Target, a PIN domain-containing protein from an unclassified Actinomycetota: MIFIDTNIFLRYFEREDELVYRKTERLFTEIVNGNVTGISTSLVIAEVIWVLKKFYSWDKEEICNNIELILKTPNIRFKERSILIEAINLYREKNINFIDAYNYFFMRANGIDEIYSFDRDFDELPDIKRLEP
Starting binder, a nanobody: QVQLVESGGGLVQAGGSLRLSCAASGRSFFLNTMAWFRQAPGKEREFVAAVYKNGGTNYADSVKGRFTISRDNAKNTVFLQMNSLKPEDTAVYYCAARFIYRKIFDESRFSYWGQGTQVTVSS

Here is the predicted structure of the unmutated complex.
């Protein structure tokens, strides 16, 4: 089992160097075929989303469709796959950043219903209460 | 390795119709975008239409309302129904595919290409 870092996903999504792109394409083919088992984290996914949006100017639909594909890829493991899938769906549907969507579903998954935050976006999410210190 | 094979080209009179097909074979996992491009004699290859795995579509302005792209995800096959054909639609039509979902259709952003099929529209 091999860890997949942020830049592997980014080079697959943005073909700035054809040789590097072909290497990432080959790696993902080997993963799908079951020859390699990958693992990655919610932090890597959040970083990929941020870079695609801020540095490469991808729109939200493009980000969400491709990240969803990665999250549903056989043989790439994520400890928090369900939270990430729900967060992508919320990020797609509402004017909320991905990190806040992830935190919301992390709270839901752990029975946490109160949050200290100055971000009023949480006021529009069901079943939680935003507190200010 | 992904292989794309086009079929359905030919000669047709102006106002007529043709239906192009493109079948993907081999390791076609992650083919999110399938598309048609065309290249007329002496011109650069240009985008015609794209269809995503989720069924969404995009069309070049020159073909909107006349051409319809569709796909069969189970067979990894894309179709281009071309109606109300004009002499300016005469070109080699290329099937193209890539793994990612993007709304940018430069030919350099597609990884896999068929060998093309000739469409000739006579006046």
């Amino acid at each position: 089992m091999i860890f997949i870092d942020t830049n592997i996903f980014l080079r697959y999504f943005e073909r700035e160097d054809e040789l590097v792109y072909r290497k990432t394409e080959r790696l993902f083919t080997e993963i799908v075929n079951g020859n390699v088992t990958g693992i990655s984290t919610s932090l890597v996914i959040a970083e990929v989303i941020w870079v695609l949006k801020k540095f490469y100017s991808w729109d939200k639909e493009e980000i969400c469709n491709n990240i969803e594909l990665i999250l549903k890829t056989p043989n790439i493991r994520f400890k928090e796959r369900s939270i990430l899938i729900e967060a992508i769906n919320l990020y797609r549907e509402k004017n909320i950043n991905f990190i806040d969507a992830y935190n919301y579903f992390f709270m839901r998954a752990n029975g946490i219903d109160e949050i200290y935050s100055f971000d009023r976006d949480f006021d529009e999410l069901p079943d939680i209460k935003r507190l200010e210190p | 390795q992904v292989q794309l094979v086009e079929s359905g080209g030919g000669l047709v009179q102006a106002g007529g119709s043709l239906r192009l097909s493109c079948a993907a074979s081999g390791r076609s996992f992650f083919l999110n975008t399938m598309a048609w491009f065309r290249q007329a004699p002496g011109k650069e290859r240009e985008f015609v239409a794209a269809v995503y795995k989720n069924g969404g579509t995009n069309y070049a302005d020159s073909v909107k309302g006349r051409f319809t792209i569709s796909r069969d995800n189970a067979k990894n096959t894309v179709f281009l129904q071309m109606n109300s054909l004009k002499p300016e639609d005469t070109a080699v039509y290329y099937c193209a595919a890539r793994f990612i979902y993007r709304k940018i259709f430069d030919e350099s952003r597609f990884s896999y290409w068929g060998q093309g099929t000739q469409v000739t529209v006579s006046s």

The site is a mostly helical face of the target. It mixes acids (Glu14, Glu25, Glu61, Glu62), two arginines (Arg15, Arg22) and a greasier patch around Val32, Leu69, Thr73 and Pro74. The nanobody's first loop (CDR1) leans on that patch, while its long third loop (CDR3) reaches the charged residues. Numbering runs sequentially along each chain. Structures and binding effects here are all computed, not measured, and may be mistaken. Each variant below is compared with the working design, the best found up to that point.

What's the likely effect of making Asn32Leu, Tyr52Phe and Ser111Asp together? In the starting binder, CDR1's Asn32 only grazes the target's Leu69, and CDR2's Tyr52 has no steady contact. CDR3's Ser111 hydrogen-bonds to the target's Arg15 and Tyr21.

Likely a gain in binding, so all three changes are carried forward. Asp111 now forms salt bridges with Arg15 and Arg22, and it hydrogen-bonds to and packs against Tyr21. An acid facing two arginines is a plausible source of the gain, though the three changes were not separated. Leu32 and Phe52 make no steady contact.

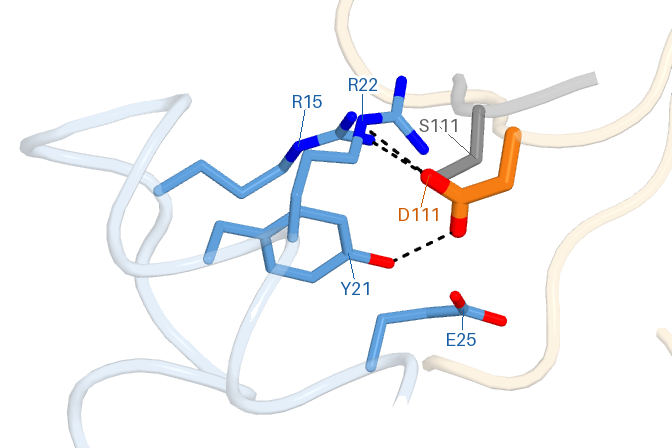
Ser111Asp, with the old side chain in gray, the new one in orange and the target's Arg15, Tyr21, Arg22 and Glu25 in blue. Here and below, any dashes link polar atoms that lie close in one sampled model; the text goes by what most predictions agree on, which may be fewer bonds.

Phe99Arg would impair recognition of the target. True or not? Phe99, in CDR3, lies loosely against the target's Tyr12, Asn66 and Leu69.

True: recognition is predicted to be impaired, and the working design keeps Phe99. Arg99 does find partners, a salt bridge with Glu25 and a hydrogen bond to Thr29. Those contacts look favorable, so they don't explain the loss.

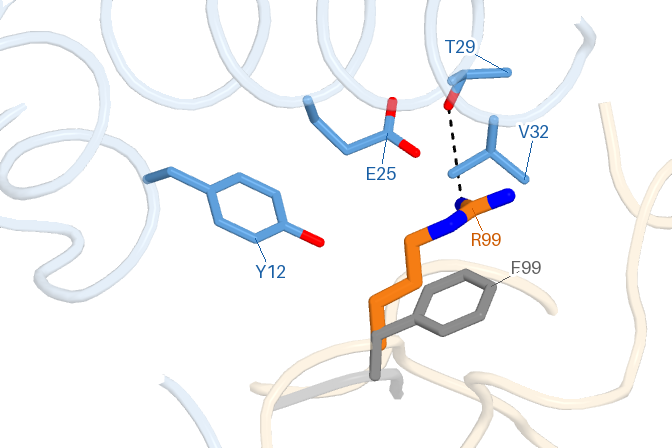
Phe99Arg beside the target's Tyr12, Glu25, Thr29 and Val32.

Does Lys53Ala damage binding to the target? Lys53 sits in CDR2, where it skims the target's Asn65 and Leu69 without a firm contact.

It doesn't; binding is predicted to improve, and Ala53 joins the working design. The alanine still touches Leu69 lightly. Perhaps a small nonpolar side chain suits that leucine better than a charged one with no acidic partner. Elsewhere, the binder's Phe99 now packs on Tyr12 and its Phe30 on Pro74, while Lys103 gives up a salt bridge with Asp59.

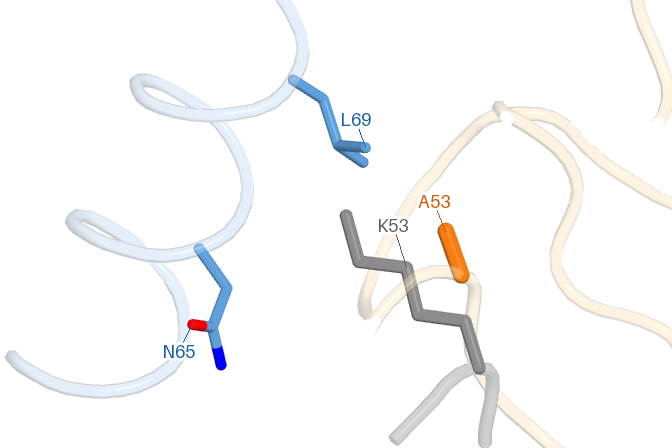
Lys53Ala beside the target's Asn65 and Leu69.

A colleague thinks the Phe99Gly variant binds the target more poorly than the working design. Is that so? Phe99 now has its ring against the target's Tyr12, and glycine would remove the side chain altogether.

No, it is predicted to bind more strongly, and Gly99 is kept. The ring contact disappears, but the backbone at Gly99 hydrogen-bonds to Tyr12. With no side chain in the way, the loop can probably sit closer to the target here.

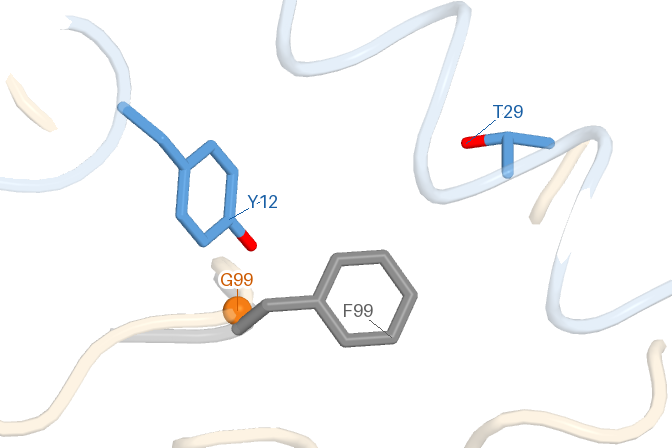
Phe99Gly beside the target's Tyr12 and Thr29.

If Phe29Val, Gly99Leu and Tyr101Phe went into the binder together, would the complex be more or less stable? Phe29, in CDR1, has no steady contact. Gly99 offers its backbone hydrogen bond to Tyr12. Tyr101, also in CDR3, hydrogen-bonds to the target's Glu61, packs on Glu61, Glu62 and Asn65, and makes a backbone hydrogen bond to Asn66.

Less stable, by prediction, so none of the three is adopted. Leu99 only brushes Tyr12 and Leu69, and the backbone bond to Tyr12 is gone. Phe101 keeps the packing and its own backbone bond but, lacking a hydroxyl, loses the hydrogen bond to Glu61. Either loss could contribute; this variant can't say which matters more.

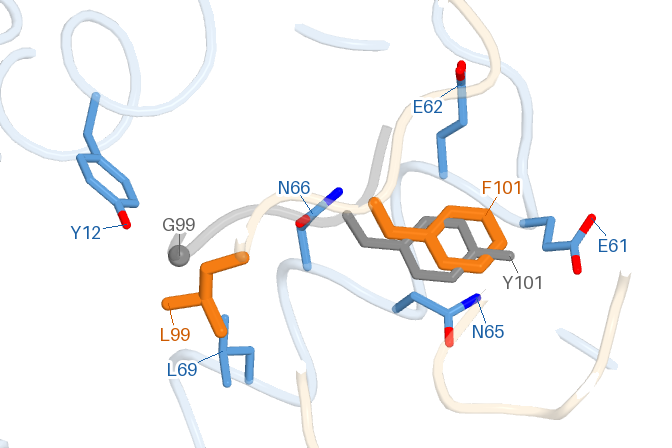
Tyr101Phe and Gly99Leu beside the target's Tyr12, Glu61, Glu62, Asn65, Asn66 and Leu69.

Assume Gly99Leu were introduced alone. Is binding predicted to drop? The residue at stake is the same CDR3 glycine, with its backbone hydrogen bond to the target's Tyr12.

Yes, and by a large margin, so Gly99 stays. Leu99 again has only light contact with Tyr12 and Leu69, without the backbone bond. The added bulk probably keeps the backbone from its partner, and the leucine's loose contacts seem poor compensation.

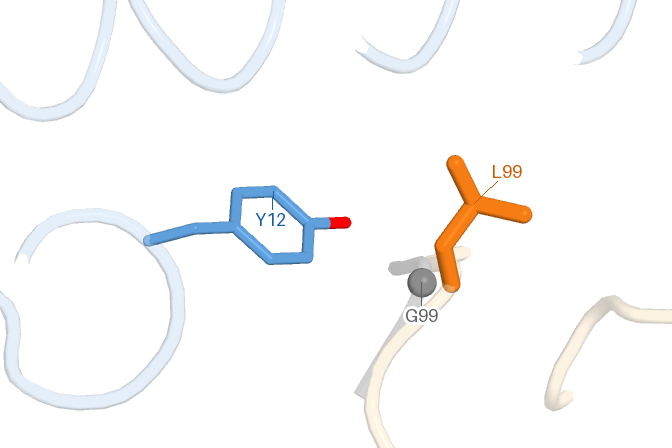
Gly99Leu beside the target's Tyr12.

What's the likely effect of combining Leu31Asn, Lys103Arg and Asp111Gly? CDR1's Leu31 packs on the target's Lys72. In CDR3, Lys103 forms a salt bridge with Glu61 and a backbone hydrogen bond to Glu62, while Asp111 holds Arg15, Arg22 and Tyr21, despite lying near the like-charged Glu25.

Likely a severe loss in binding; the working design is unchanged. The modelling finds no docked arrangement it can trust, so there are no new contacts to describe. Glycine cannot replace the aspartate's charge, which may be part of the problem, but the three changes share the blame.

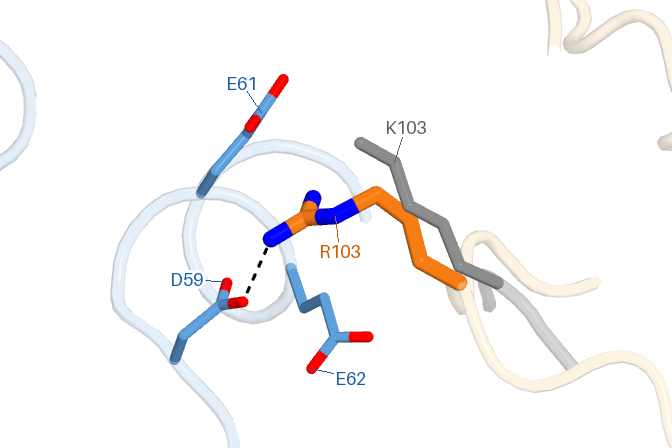
Lys103Arg beside the target's Asp59, Glu61 and Glu62.

Statement: Tyr101Lys would impair recognition of the target. Is it true? Tyr101 has the broad set of contacts described earlier, with Glu61, Glu62, Asn65 and Asn66. Lysine would bring a positive charge towards the two glutamates.

True, and the predicted impairment is large, so Tyr101 remains. No reliable placement emerges for the variant. Lysine's charge might seem welcome here, but it lacks the aromatic ring that packs across this patch, a likely reason for the loss.

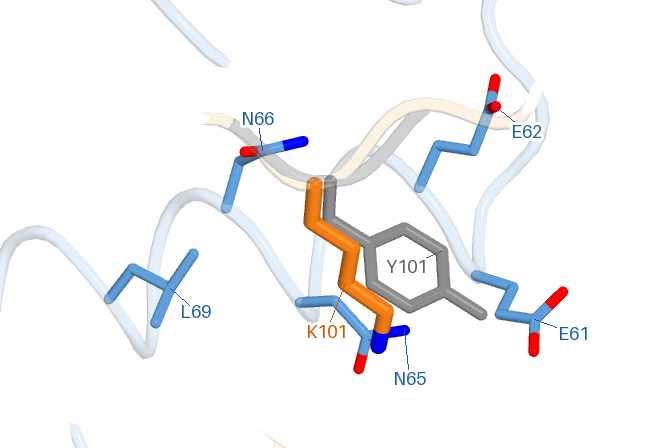
Tyr101Lys, laid onto the earlier design's pose, beside the target's Glu61, Glu62, Asn65, Asn66 and Leu69.

Assess whether Arg27Val, Arg102Phe and Phe110Tyr together damage binding. Arg27, in CDR1, lightly touches the target's Val32 and Asn33, and CDR3's Phe110 lightly touches Arg15. CDR3's Arg102 does far more: it forms salt bridges with Glu14 and Glu62 and packs on Trp58 and Glu62.

They do; binding is predicted to suffer badly, and all three original residues stay. Again the model gives no dependable pose. Phenylalanine cannot form Arg102's salt bridges, which may weigh heavily, though the trio was never split up.

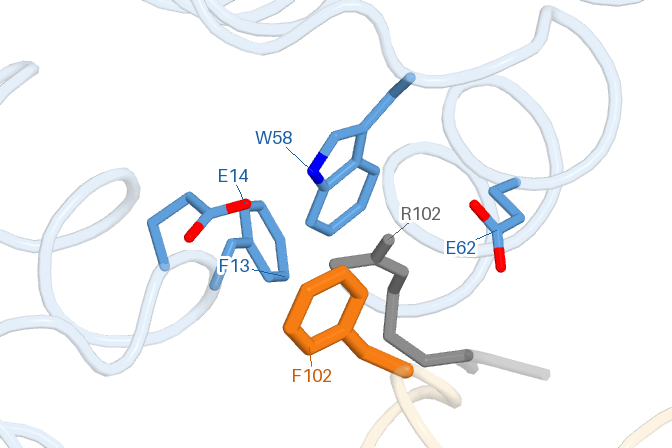
Arg102Phe, laid onto the earlier design's pose, beside the target's Phe13, Glu14, Trp58 and Glu62.

Is it true, as a colleague suspects, that the Ser28Gly variant binds more poorly than the working design? Ser28 is a CDR1 residue in slight contact with the target's Val32.

No, it is predicted to bind more strongly, and Gly28 is carried forward. Gly28 touches Val32 just as lightly. Nearby, Leu31 adds packing on Thr73 while Phe30 loosens from Pro74. These small shifts don't clearly account for the gain.

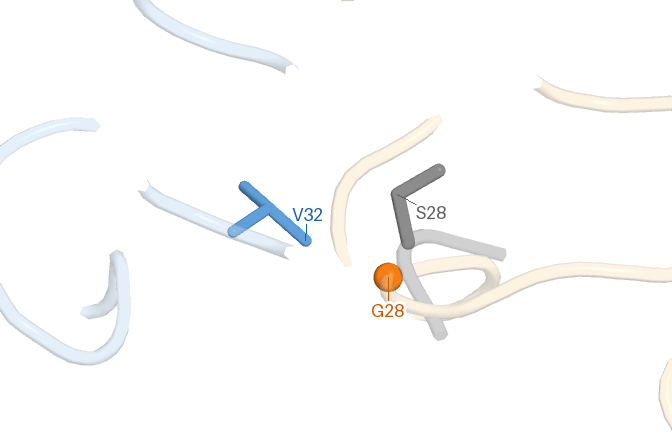
Ser28Gly beside the target's Val32.

If Lys103Arg went into the binder by itself, would the complex be more or less stable? Lys103 pairs with the target's Glu61 and makes a backbone hydrogen bond to Glu62. Arginine would keep the positive charge in a larger side chain.

Much less stable, by prediction, so Lys103 stays. Arg103 keeps the backbone bond but pairs with Asp59 instead of Glu61, and Leu31 loses its packing on Lys72 and Thr73. Charge alone, then, seems not to be enough; the size and shape of lysine probably matter too.

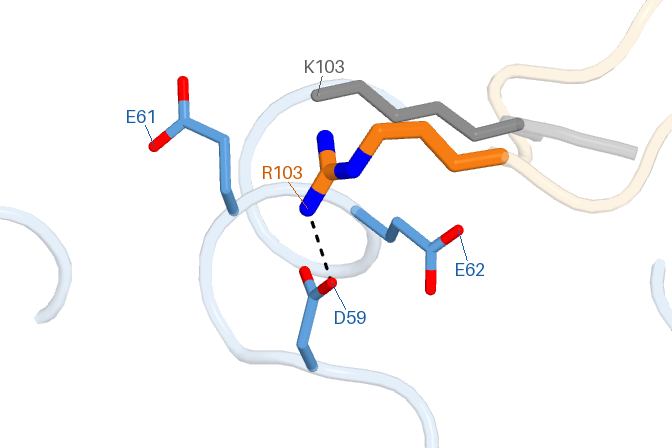
Lys103Arg, as a single change, beside the target's Asp59, Glu61 and Glu62.

Suppose Asp111Ser were introduced. Is binding to the target predicted to drop? Asp111 has its salt bridges with Arg15 and Arg22 and its contacts with Tyr21, but also sits near Glu25, whose charge it shares.

Yes, a large drop is predicted, and Asp111 is retained. Ser111 hydrogen-bonds to Tyr21 and Glu25, yet a neutral side chain cannot form salt bridges with the arginines. Losing them probably outweighs any relief from the repulsion.

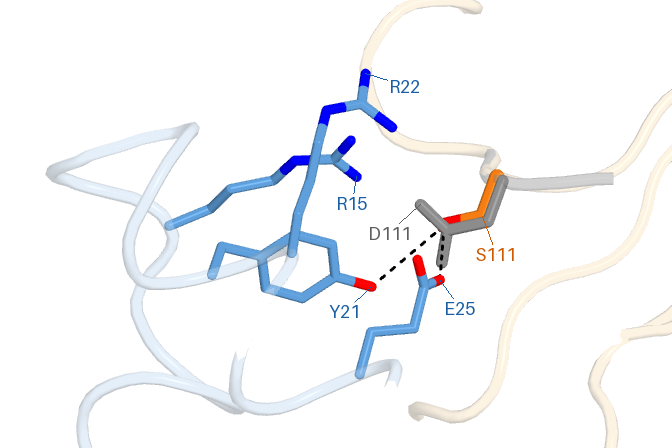
Asp111Ser beside the target's Arg15, Tyr21, Arg22 and Glu25.

What would Phe30Pro, Leu31Tyr and Ser108Thr likely do together? Phe30, in CDR1, lightly touches the target's Lys72 and Pro74. Its neighbor Leu31 packs on Lys72 and Thr73, and CDR3's Ser108 just reaches Arg15.

Likely a heavy loss in binding, leaving the working design as it was. No credible pose results. Proline is rigid and could disturb the shape of CDR1, but nothing here isolates it from the other two changes.

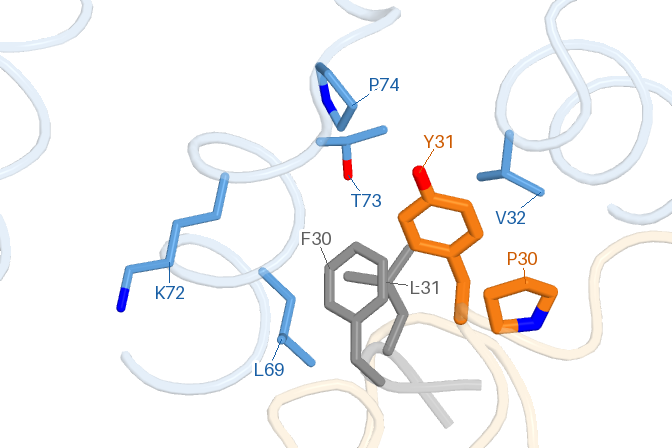
Leu31Tyr and Phe30Pro beside the target's Val32, Leu69, Lys72, Thr73 and Pro74.

Leu31Phe would weaken recognition of the target: true or false? Leu31 lies against Lys72 and Thr73, and phenylalanine would exchange one nonpolar side chain for a larger, aromatic one.

True; recognition is predicted to weaken, and Leu31 is kept. Phe31 packs on the same two residues, so the contacts don't explain the result. A less comfortable fit for the bulkier ring is possible.

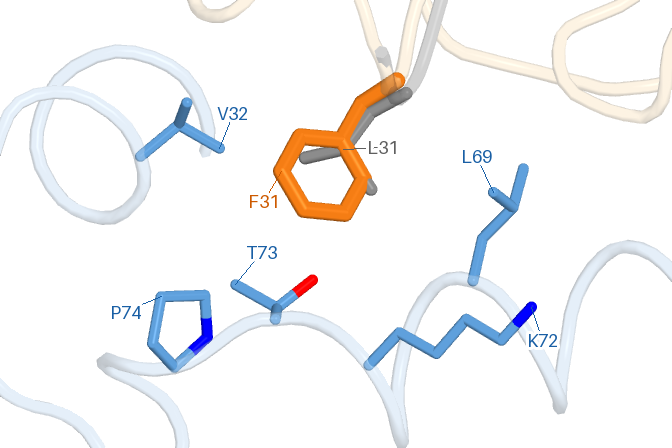
Leu31Phe beside the target's Val32, Leu69, Lys72, Thr73 and Pro74.

Does Phe30Gly harm binding to the target? Phe30 makes only light contact with Lys72 and Pro74, and glycine would leave nothing there but backbone.

It does; binding is predicted to suffer, so Phe30 stays. Gly30 has no steady contact with the target. The binder's Arg109 gains a backbone hydrogen bond to Arg15, but that doesn't rescue the variant. Even a loosely placed aromatic ring seems to be worth something beside this patch.

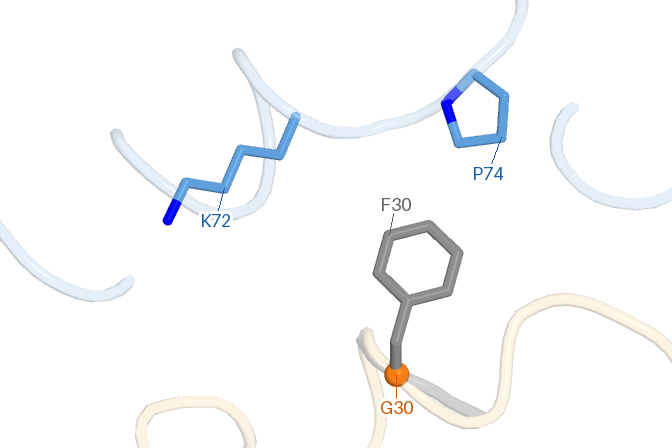
Phe30Gly beside the target's Lys72 and Pro74.

The best design overall is therefore the one reached with Ser28Gly. It differs from the starting binder by Ser28Gly, Asn32Leu, Tyr52Phe, Lys53Ala, Phe99Gly and Ser111Asp, and is predicted to bind far better.

Final binder: QVQLVESGGGLVQAGGSLRLSCAASGRGFFLLTMAWFRQAPGKEREFVAAVFANGGTNYADSVKGRFTISRDNAKNTVFLQMNSLKPEDTAVYYCAARGIYRKIFDESRFDYWGQGTQVTVSS

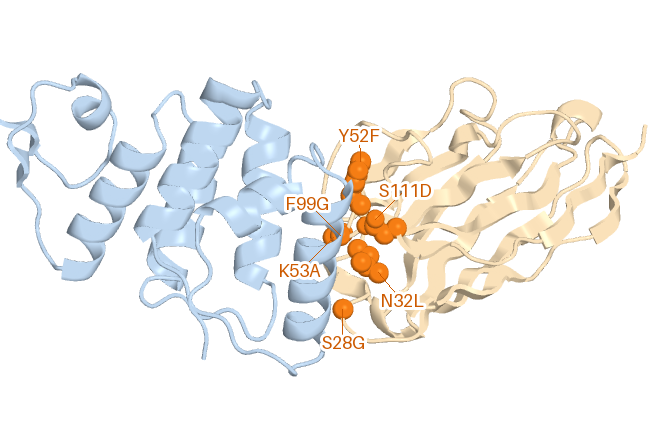
The whole final complex, with the target in pale blue, the binder in pale orange and the side chains that differ from the start shown as orange spheres.

What does this target want from a binder? The predictions favor a CDR3 whose charges match the site. Position 111 wants an acid to face Arg15 and Arg22; serine falls well short. Position 103 wants lysine specifically, pairing with Glu61, since arginine fares much worse despite its equal charge. Arginine at 102 looks valuable for its salt bridges with Glu14 and Glu62, though it was only replaced alongside other residues.

Position 101 wants an aromatic side chain against Glu61, Glu62 and Asn65, and lysine is a poor substitute. Tyrosine's hydroxyl probably helps too, but its removal was never tested alone. Position 99 wants glycine, whose backbone meets Tyr12; phenylalanine, arginine and leucine are all predicted to be worse.

The greasy patch asks for less dramatic chemistry: leucine rather than phenylalanine at 31, and phenylalanine rather than glycine at 30. Alanine beats lysine at 53 and glycine beats serine at 28, the latter for reasons the contacts leave open. The main things to avoid are bulk at 99, a lost acid at 111, and the assumption that a new salt bridge or an equal charge guarantees a better binder.